Engineer: The target is a DUF2019 domain-containing protein from Rhodobacterales: MAMTAAVHPLDTQAPAFRQTMNAADRSLLEHLRVTALDCRAAARADLFEACAMLAVEKPKAREAHAKTLIRTLSQILGKAPRFHRPGVAELSFDEDWLVALSRAVRREDHDSIAFLLRSRVPQHARRSLLFLMAMVSENFRQV

The starting minibinder is: MKKKIKQFEELVERLSSSKGPNVKSALMLLIPYLEDLIEESEDEEDREELREILDRAKEILNR

Backbone model:
Amino acid sequence: MAMTAAVHPLDTQAPAFRQTMNAADRSLLEHLRVTALDCRAAARADLFEACAMLAVEKPKAREAHAKTLIRTLSQILGKAPRFHRPGVAELSFDEDWLVALSRAVRREDHDSIAFLLRSRVPQHARRSLLFLMAMVSENFRQV
Amino acid sequence: MKKKIKQFEELVERLSSSKGPNVKSALMLLIPYLEDLIEESEDEEDREELREILDRAKEILNR
């Protein structure tokens, strides 16, 4: 019968839902976790600073875009996102949101993209965030 | 704002002469940011100066 969602069925269904996280999703998440740890002391940047960083950064595109994404997220979201340490099995709410956005971008799921951005991202930052997410996700597309 | 506009001018000039691997990405971030900033600006002179910078950034992106 269970056609209706109850308060805790999401928790009960979370293990089954997490079983759909493929290797690319896990690799992206772990890369973002490592990047966030590396950026801990300099995590905040506005979008002008992000452009300036990319203009002079020499690291490979994967690392440059991930660093830029991580450093701008707190300004874009209006709060510091919570990342677990690398290797932790559980995802924070922010990590779930980022993985969901990455999946939506990879699948060109425009309805999900709009929903995820509208809920957390001010209008002026949406195009920039989508670009960064697409560039980061591109480096973890497998097969 | 005038100080920020000068910083944008300097950034775009650096991008014009830069060979860094992420110049295109920097422009892809900068352009929508400038567009939104122009729309939000109340000073017509600032809007004009920002639009000139935006046009230059677009030229560099399309070279």

Where do they meet?

Analyst: All structures and outcomes here are computed, not measured. Two binder helices cover a hydrophobic patch that includes target Leu47, Phe48, Cys51, Phe131 and Leu132. At its edge, binder Glu35 and Asp36 form salt bridges with target Arg127.

Engineer: Binder loop residue Asn22 rests against target Leu54. Rate p.Asn22Glu as a modification to predicted binding.

Analyst: Neutral, most likely. Glu22 touches target Ala55 and pairs with Lys58, while binder Ser25 loses target Phe131. The salt bridge may barely repay the cost of shedding water. The parent sequence, our best so far, changes only when a trial improves on it.

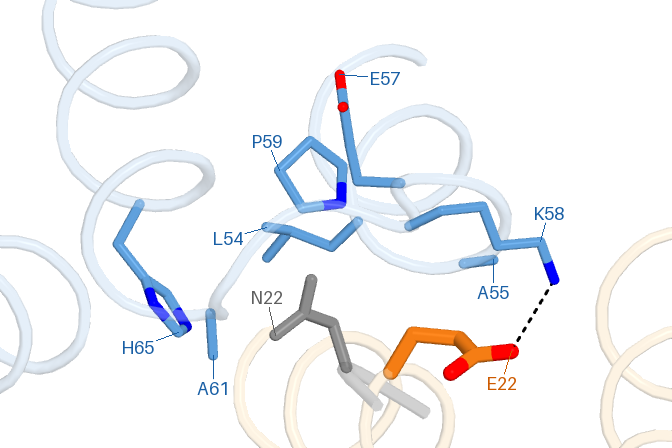
Position 22 in p.Asn22Glu, with the old side chain gray, the new one orange, and target residues including Leu54, Ala55 and Lys58 blue. Here and below, any dashes link polar atoms that lie close in one sampled model; the discussion ignores those that don't recur across predictions.

Engineer: Glu40, in binder helix 2, grazes target His124. Is p.Glu40Gln a help, a hindrance, or neither?

Analyst: Neither, really, in the prediction. Gln40 makes no lasting contact, so this charge seems to matter little in the current parent sequence.

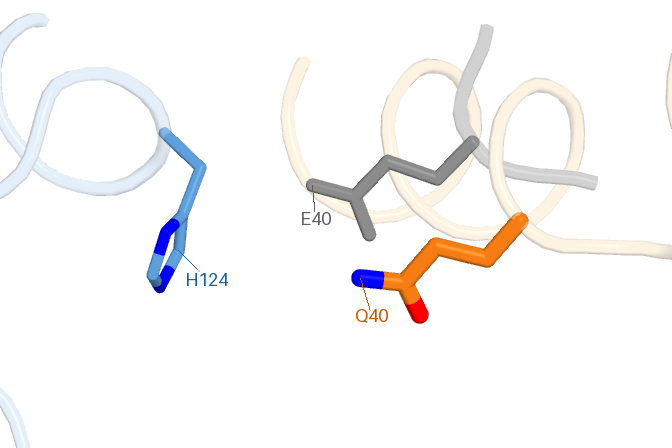
The p.Glu40Gln mutation beside target His124.

Engineer: Lys4 in helix 1 brushes target Asp46 and Phe48; binder Tyr33 in helix 2 lies against target Leu47 and Phe48. How does p.Lys4Ile + p.Tyr33Met fare against the parent sequence?

Analyst: It is predicted to fare about equally. Ile4 has no stable partner, and Met33 keeps the tyrosine's partners. Binder Ala26 gains target Cys51, while binder Asp36 loses target His124. The mutations could each be neutral, or could cancel.

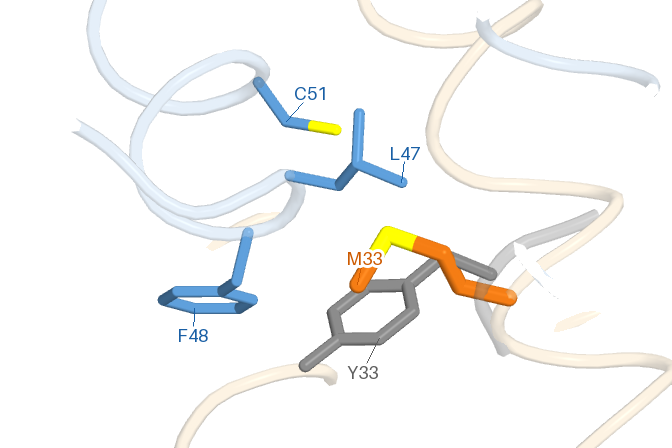
The p.Tyr33Met mutation with target Leu47, Phe48 and Cys51.

Engineer: Does p.Tyr33Phe, at that same contact, compromise recognition of the target?

Analyst: No, predicted recognition is essentially unaffected. Phe33 still meets target Leu47 and Phe48, suggesting that the tyrosine hydroxyl is dispensable.

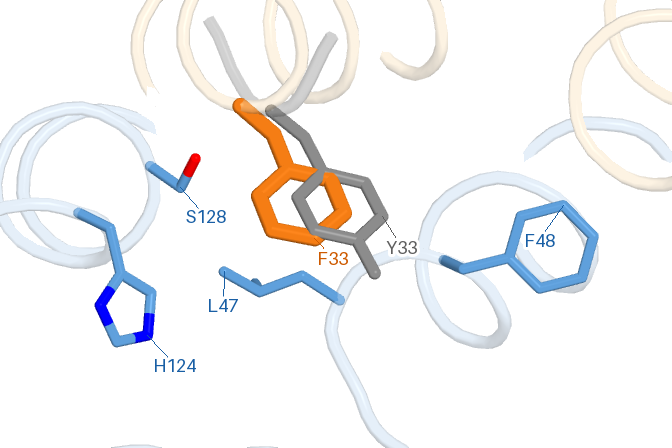
The p.Tyr33Phe mutation among target Leu47, Phe48, His124 and Ser128.

Engineer: Could p.Tyr33Met alone, removing the ring beside target Leu47 and Phe48, weaken the interaction?

Analyst: Unlikely; it is predicted to strengthen it, and joins the parent sequence. Met33 keeps both partners, and its flexible chain may fit them better than either ring. Binder Ser18 gains a hydrogen bond to the target Ala55 backbone, and binder Ala26 reaches target Cys51, though binder Asp36 loses target His124. Apparently p.Lys4Ile offsets this benefit in the earlier pair.

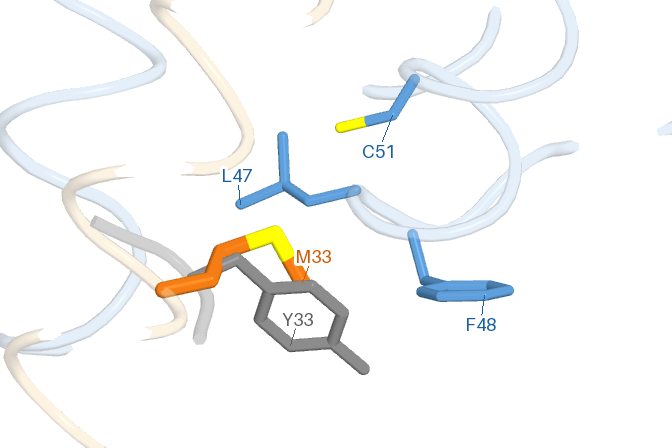
The p.Tyr33Met mutation against target Leu47, Phe48 and Cys51.

Engineer: In helix 2, Ala26 touches target Cys51, and binder Met28 touches target Phe131. How would you rate p.Ala26Tyr + p.Met28Leu?

Analyst: Harmful, most likely, to predicted binding. The variant cannot be placed reliably, so its contacts are unknown. Tyrosine may be too bulky for alanine's space, but the leucine could contribute.

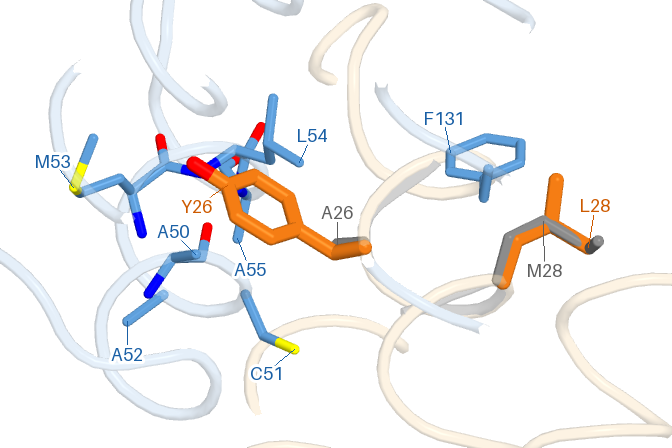
The p.Ala26Tyr + p.Met28Leu variant laid onto the earlier design's pose, near target Cys51, Leu54 and Phe131.

Engineer: Binder Asn22 meets target Leu54, while Leu29 in helix 2 nestles among target Ala50, Cys51, Leu54, Ser128, Phe131 and Leu132. Your verdict on p.Asn22Tyr + p.Leu29Thr?

Analyst: A predicted hindrance, with no trustworthy bound arrangement. Smaller, polar threonine probably underfills the hydrophobic pocket, although its effect is not isolated.

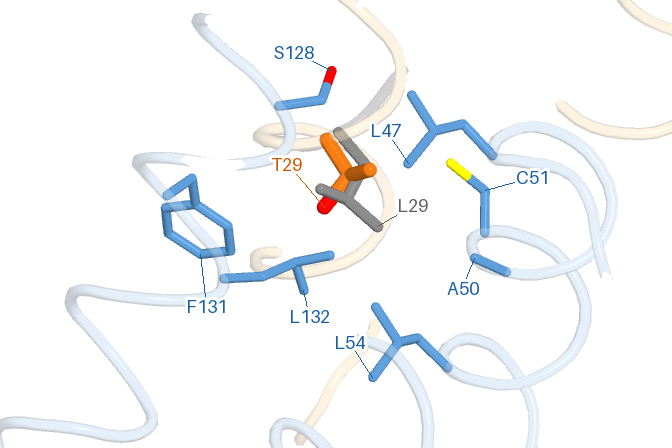
The p.Leu29Thr mutation amid target Cys51, Phe131 and Leu132.

Engineer: Ser25 in helix 2 hydrogen-bonds to target His65 and touches Phe131. How does p.Ser25Tyr + p.Leu29Tyr fare, replacing both it and the pocket leucine?

Analyst: It fares far worse in the prediction. Its placement is uncertain, but two large rings could plausibly crowd this face of the helix away from the target.

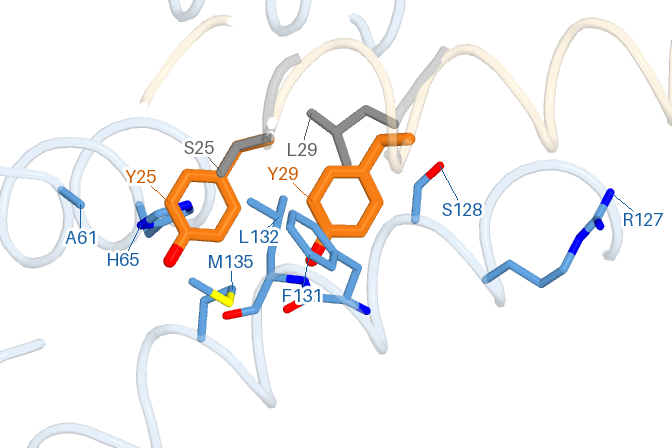
The p.Ser25Tyr + p.Leu29Tyr variant laid onto the earlier design's pose, near target His65, Phe131 and Leu132.

Engineer: Leu11 in helix 1 contacts target Phe48 and Ala52, and binder Ala26 adjoins target Cys51. Does p.Leu11Pro + p.Ala26Tyr compromise recognition?

Analyst: Yes, predicted recognition is severely compromised, and no dependable complex emerges. Proline may disrupt the helix, since it lacks a backbone hydrogen-bond donor, and Tyr26 again risks crowding.

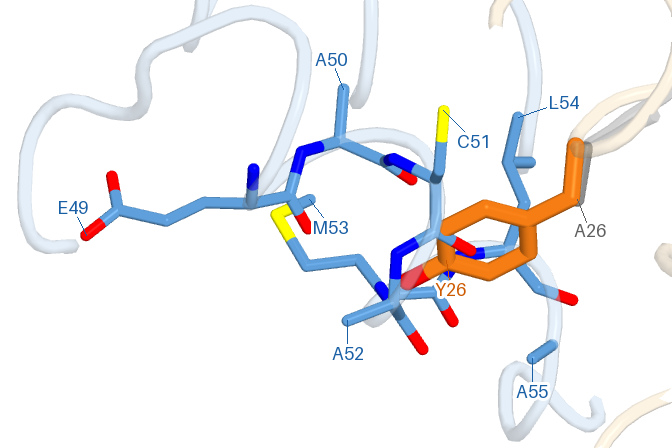
The p.Ala26Tyr mutation, with the variant laid onto the earlier design's pose, near target Cys51, Leu54 and Ala55.

Engineer: Binder loop residue Ser18 bonds to the target Ala55 backbone, and Leu30 in helix 2 covers target Cys51. Could p.Ser18Asn + p.Leu30Glu weaken the interaction?

Analyst: Yes, it is expected to weaken it greatly. The geometry is unresolved. Burying a carboxylate in place of leucine is a likely cost, and the loop's hydrogen bond may also suffer.

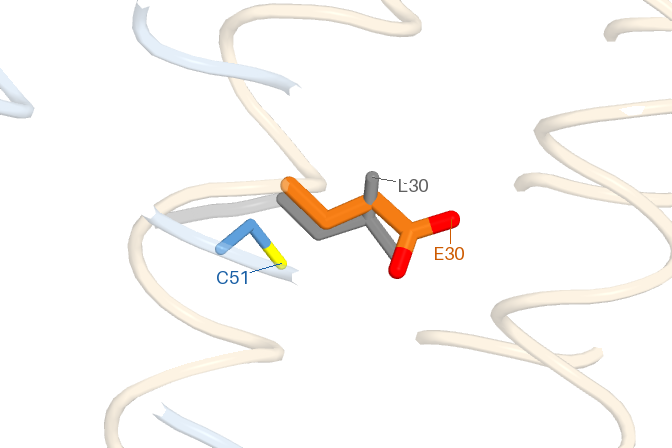
The p.Leu30Glu mutation beside target Cys51.

Engineer: Phe8 in helix 1 leans on target Phe48, and binder Leu29 fills its pocket. Rate p.Phe8Ile + p.Leu29Phe.

Analyst: Very harmful, most likely, with no reliable predicted placement. Isoleucine gives up an aromatic contact, and phenylalanine may overfill the pocket. Both smaller and larger replacements for Leu29 accompany losses, though always alongside another mutation.

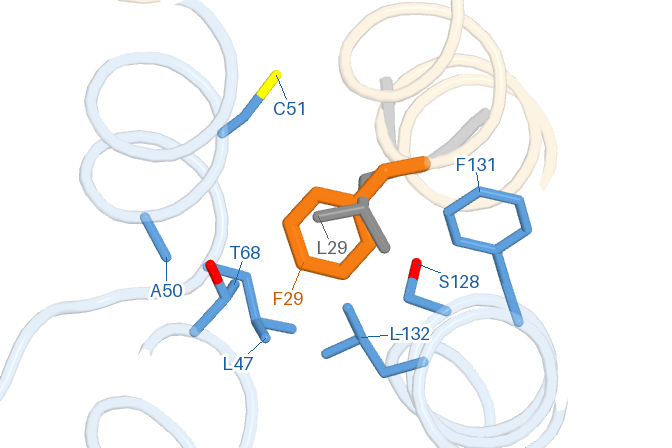
The p.Leu29Phe mutation among target Cys51, Ser128, Phe131 and Leu132.

Engineer: In helix 2, Pro32 touches target Arg127 and makes a backbone hydrogen bond to it, while binder Leu37 has no steady partner. Is p.Pro32Tyr + p.Leu37Tyr a help, a hindrance, or neither?

Analyst: A large predicted help, and both enter the parent sequence. Tyr32 lies against target Arg127 and Phe131, and binder Tyr37 reaches target His124. Binder Lys4, Leu11 and Asn22 gain contacts with target Phe48, Cys51 and the Glu57 backbone, respectively, while binder Ser18, Ser25 and Ala26 lose contacts. Removing proline may regularize the helix while the rings cover more surface, but neither mutation can be credited alone.

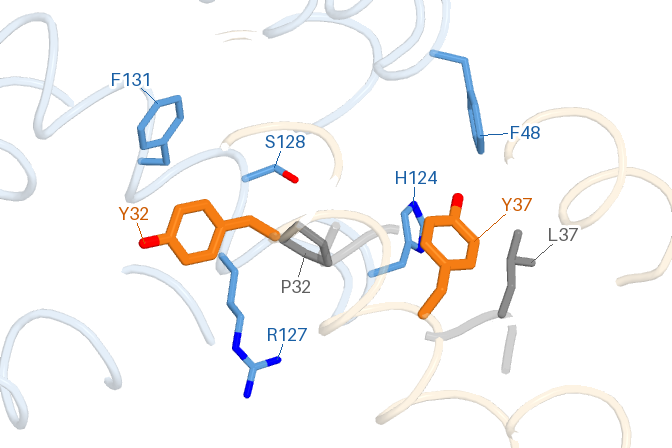
The p.Pro32Tyr + p.Leu37Tyr mutations with target His124, Arg127 and Phe131.

Engineer: Gln7 in helix 1 touches target Phe48, and Glu39 in helix 2 now forms a salt bridge with target Arg127. How does p.Gln7Arg + p.Glu39Asp fare?

Analyst: It fares better in the prediction and becomes the parent sequence. Arg7 keeps target Phe48 and adds a salt bridge to Asp46. Binder Asp39 retains its bridge, and binder Glu35 gains a backbone hydrogen bond to target Arg127. The new charge pair is a plausible cause, though not separated from the rest.

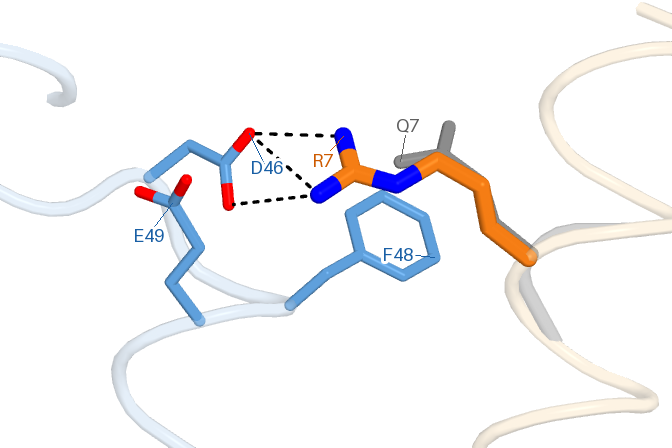
The p.Gln7Arg mutation near target Asp46, Phe48 and Glu49.

Engineer: Binder Leu11 now contacts target Phe48, Cys51 and Ala52, and binder Ser25 still bonds to target His65. Does p.Leu11Phe + p.Ser25Asn compromise recognition?

Analyst: Yes, predicted recognition suffers badly. Asn25 keeps the hydrogen bond and adds target Phe131, but binder Phe11 and Lys4 both lose target Phe48, and binder Glu40 loses target Gln123. The rigid ring may unsettle helix 1, although asparagine could share the blame.

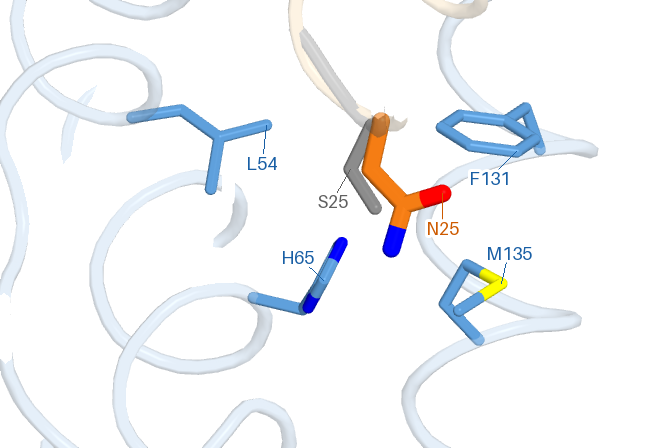
The p.Ser25Asn mutation near target His65 and Phe131.

Engineer: Binder loop residue Lys19 skims target Ala55, and binder Asp39 pairs with target Arg127. Could p.Lys19Arg + p.Asp39Ser weaken the interaction?

Analyst: Yes, it likely weakens the modelled interaction. Arg19 stays marginal, and Ser39 only grazes target Gln123 and Arg127. Losing the salt bridge is the simplest explanation.

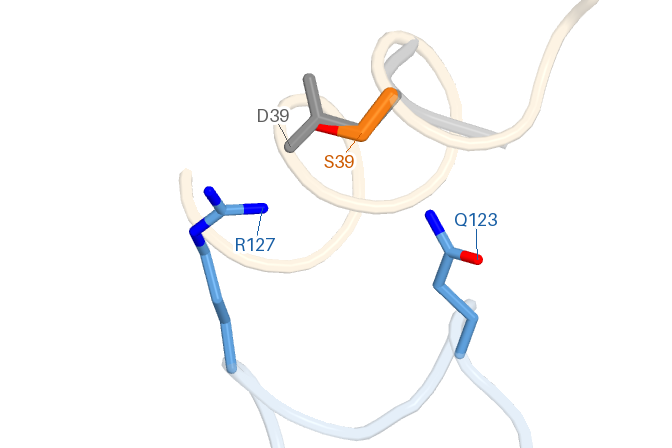
The p.Asp39Ser mutation beside target Gln123 and Arg127.

Engineer: Binder Phe8 meets target Phe48, and binder Glu40 now rests on target Gln123 and His124. Rate p.Phe8Tyr + p.Glu40Arg.

Analyst: Very harmful, most likely, to predicted binding. Tyr8 keeps target Phe48, and binder Arg40 keeps only target His124. Binder Lys4 loses its contact, Arg7 its salt bridge and Glu35 its backbone hydrogen bond. An added hydroxyl, or positive charge near target Arg127, might shift the helices.

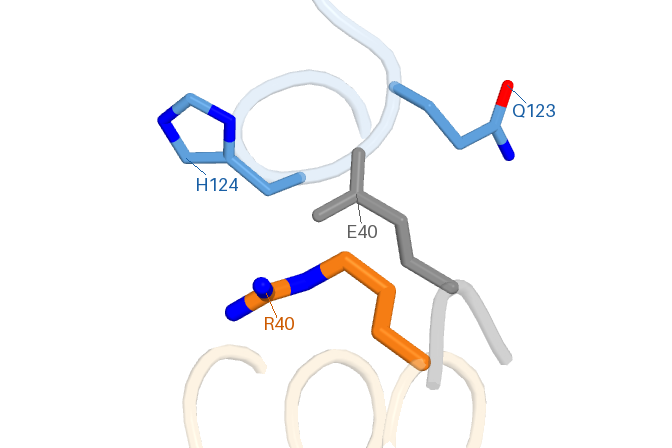
The p.Glu40Arg mutation beside target Gln123 and His124.

Engineer: In helix 2, Glu35 meets target Arg127 through packing, a salt bridge and a backbone hydrogen bond, while binder Tyr37 touches target His124. Your verdict on p.Glu35Met + p.Tyr37Gln?

Analyst: Neither help nor hindrance, as predicted, so the parent sequence stands. Met35 keeps all but the salt bridge, and Gln37 scarcely reaches target His124. That bridge and ring seem dispensable, hinting that binder Tyr32 matters more than Tyr37.

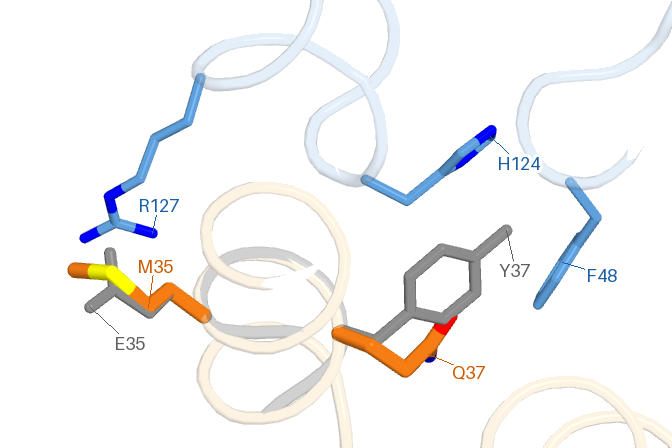
The p.Glu35Met + p.Tyr37Gln mutations with target Phe48, His124 and Arg127.

Engineer: Which design is best overall?

Analyst: The one carrying p.Gln7Arg + p.Pro32Tyr + p.Tyr33Met + p.Leu37Tyr + p.Glu39Asp. It is predicted to bind far better than the start, with a confidently modelled interface: MKKKIKRFEELVERLSSSKGPNVKSALMLLIYMLEDYIDESEDEEDREELREILDRAKEILNR

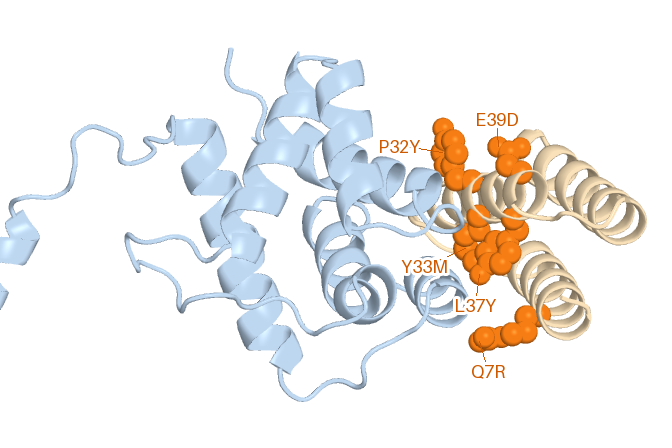
The final complex, with the target pale blue, the binder pale orange and side chains that differ from the start as orange spheres.

Engineer: What does this target want from a binder?

Analyst: The predictions favor a closely fitted hydrophobic center. Binder Phe8, Leu11 and flexible Met33 surround target Phe48, binder Leu29 fills the pocket by target Cys51, Phe131 and Leu132, and binder Tyr32 spans target Arg127 and Phe131. Nearby, they favor small Ala26, nonpolar Leu30, and Ser25 bonding to target His65. At the rim they favor complementary charges: binder Arg7 for target Asp46, and binder Asp36 and Asp39 for target Arg127. Positions 35 and 37 look more tolerant.

They disfavor bulky rings at 11, 25, 26 and 29, threonine at 29, proline within the contact helices, charge at 30, replacing Phe8, losing the acid at 39 and arginine at 40. These cautions come from paired mutations, so each individual penalty remains an inference.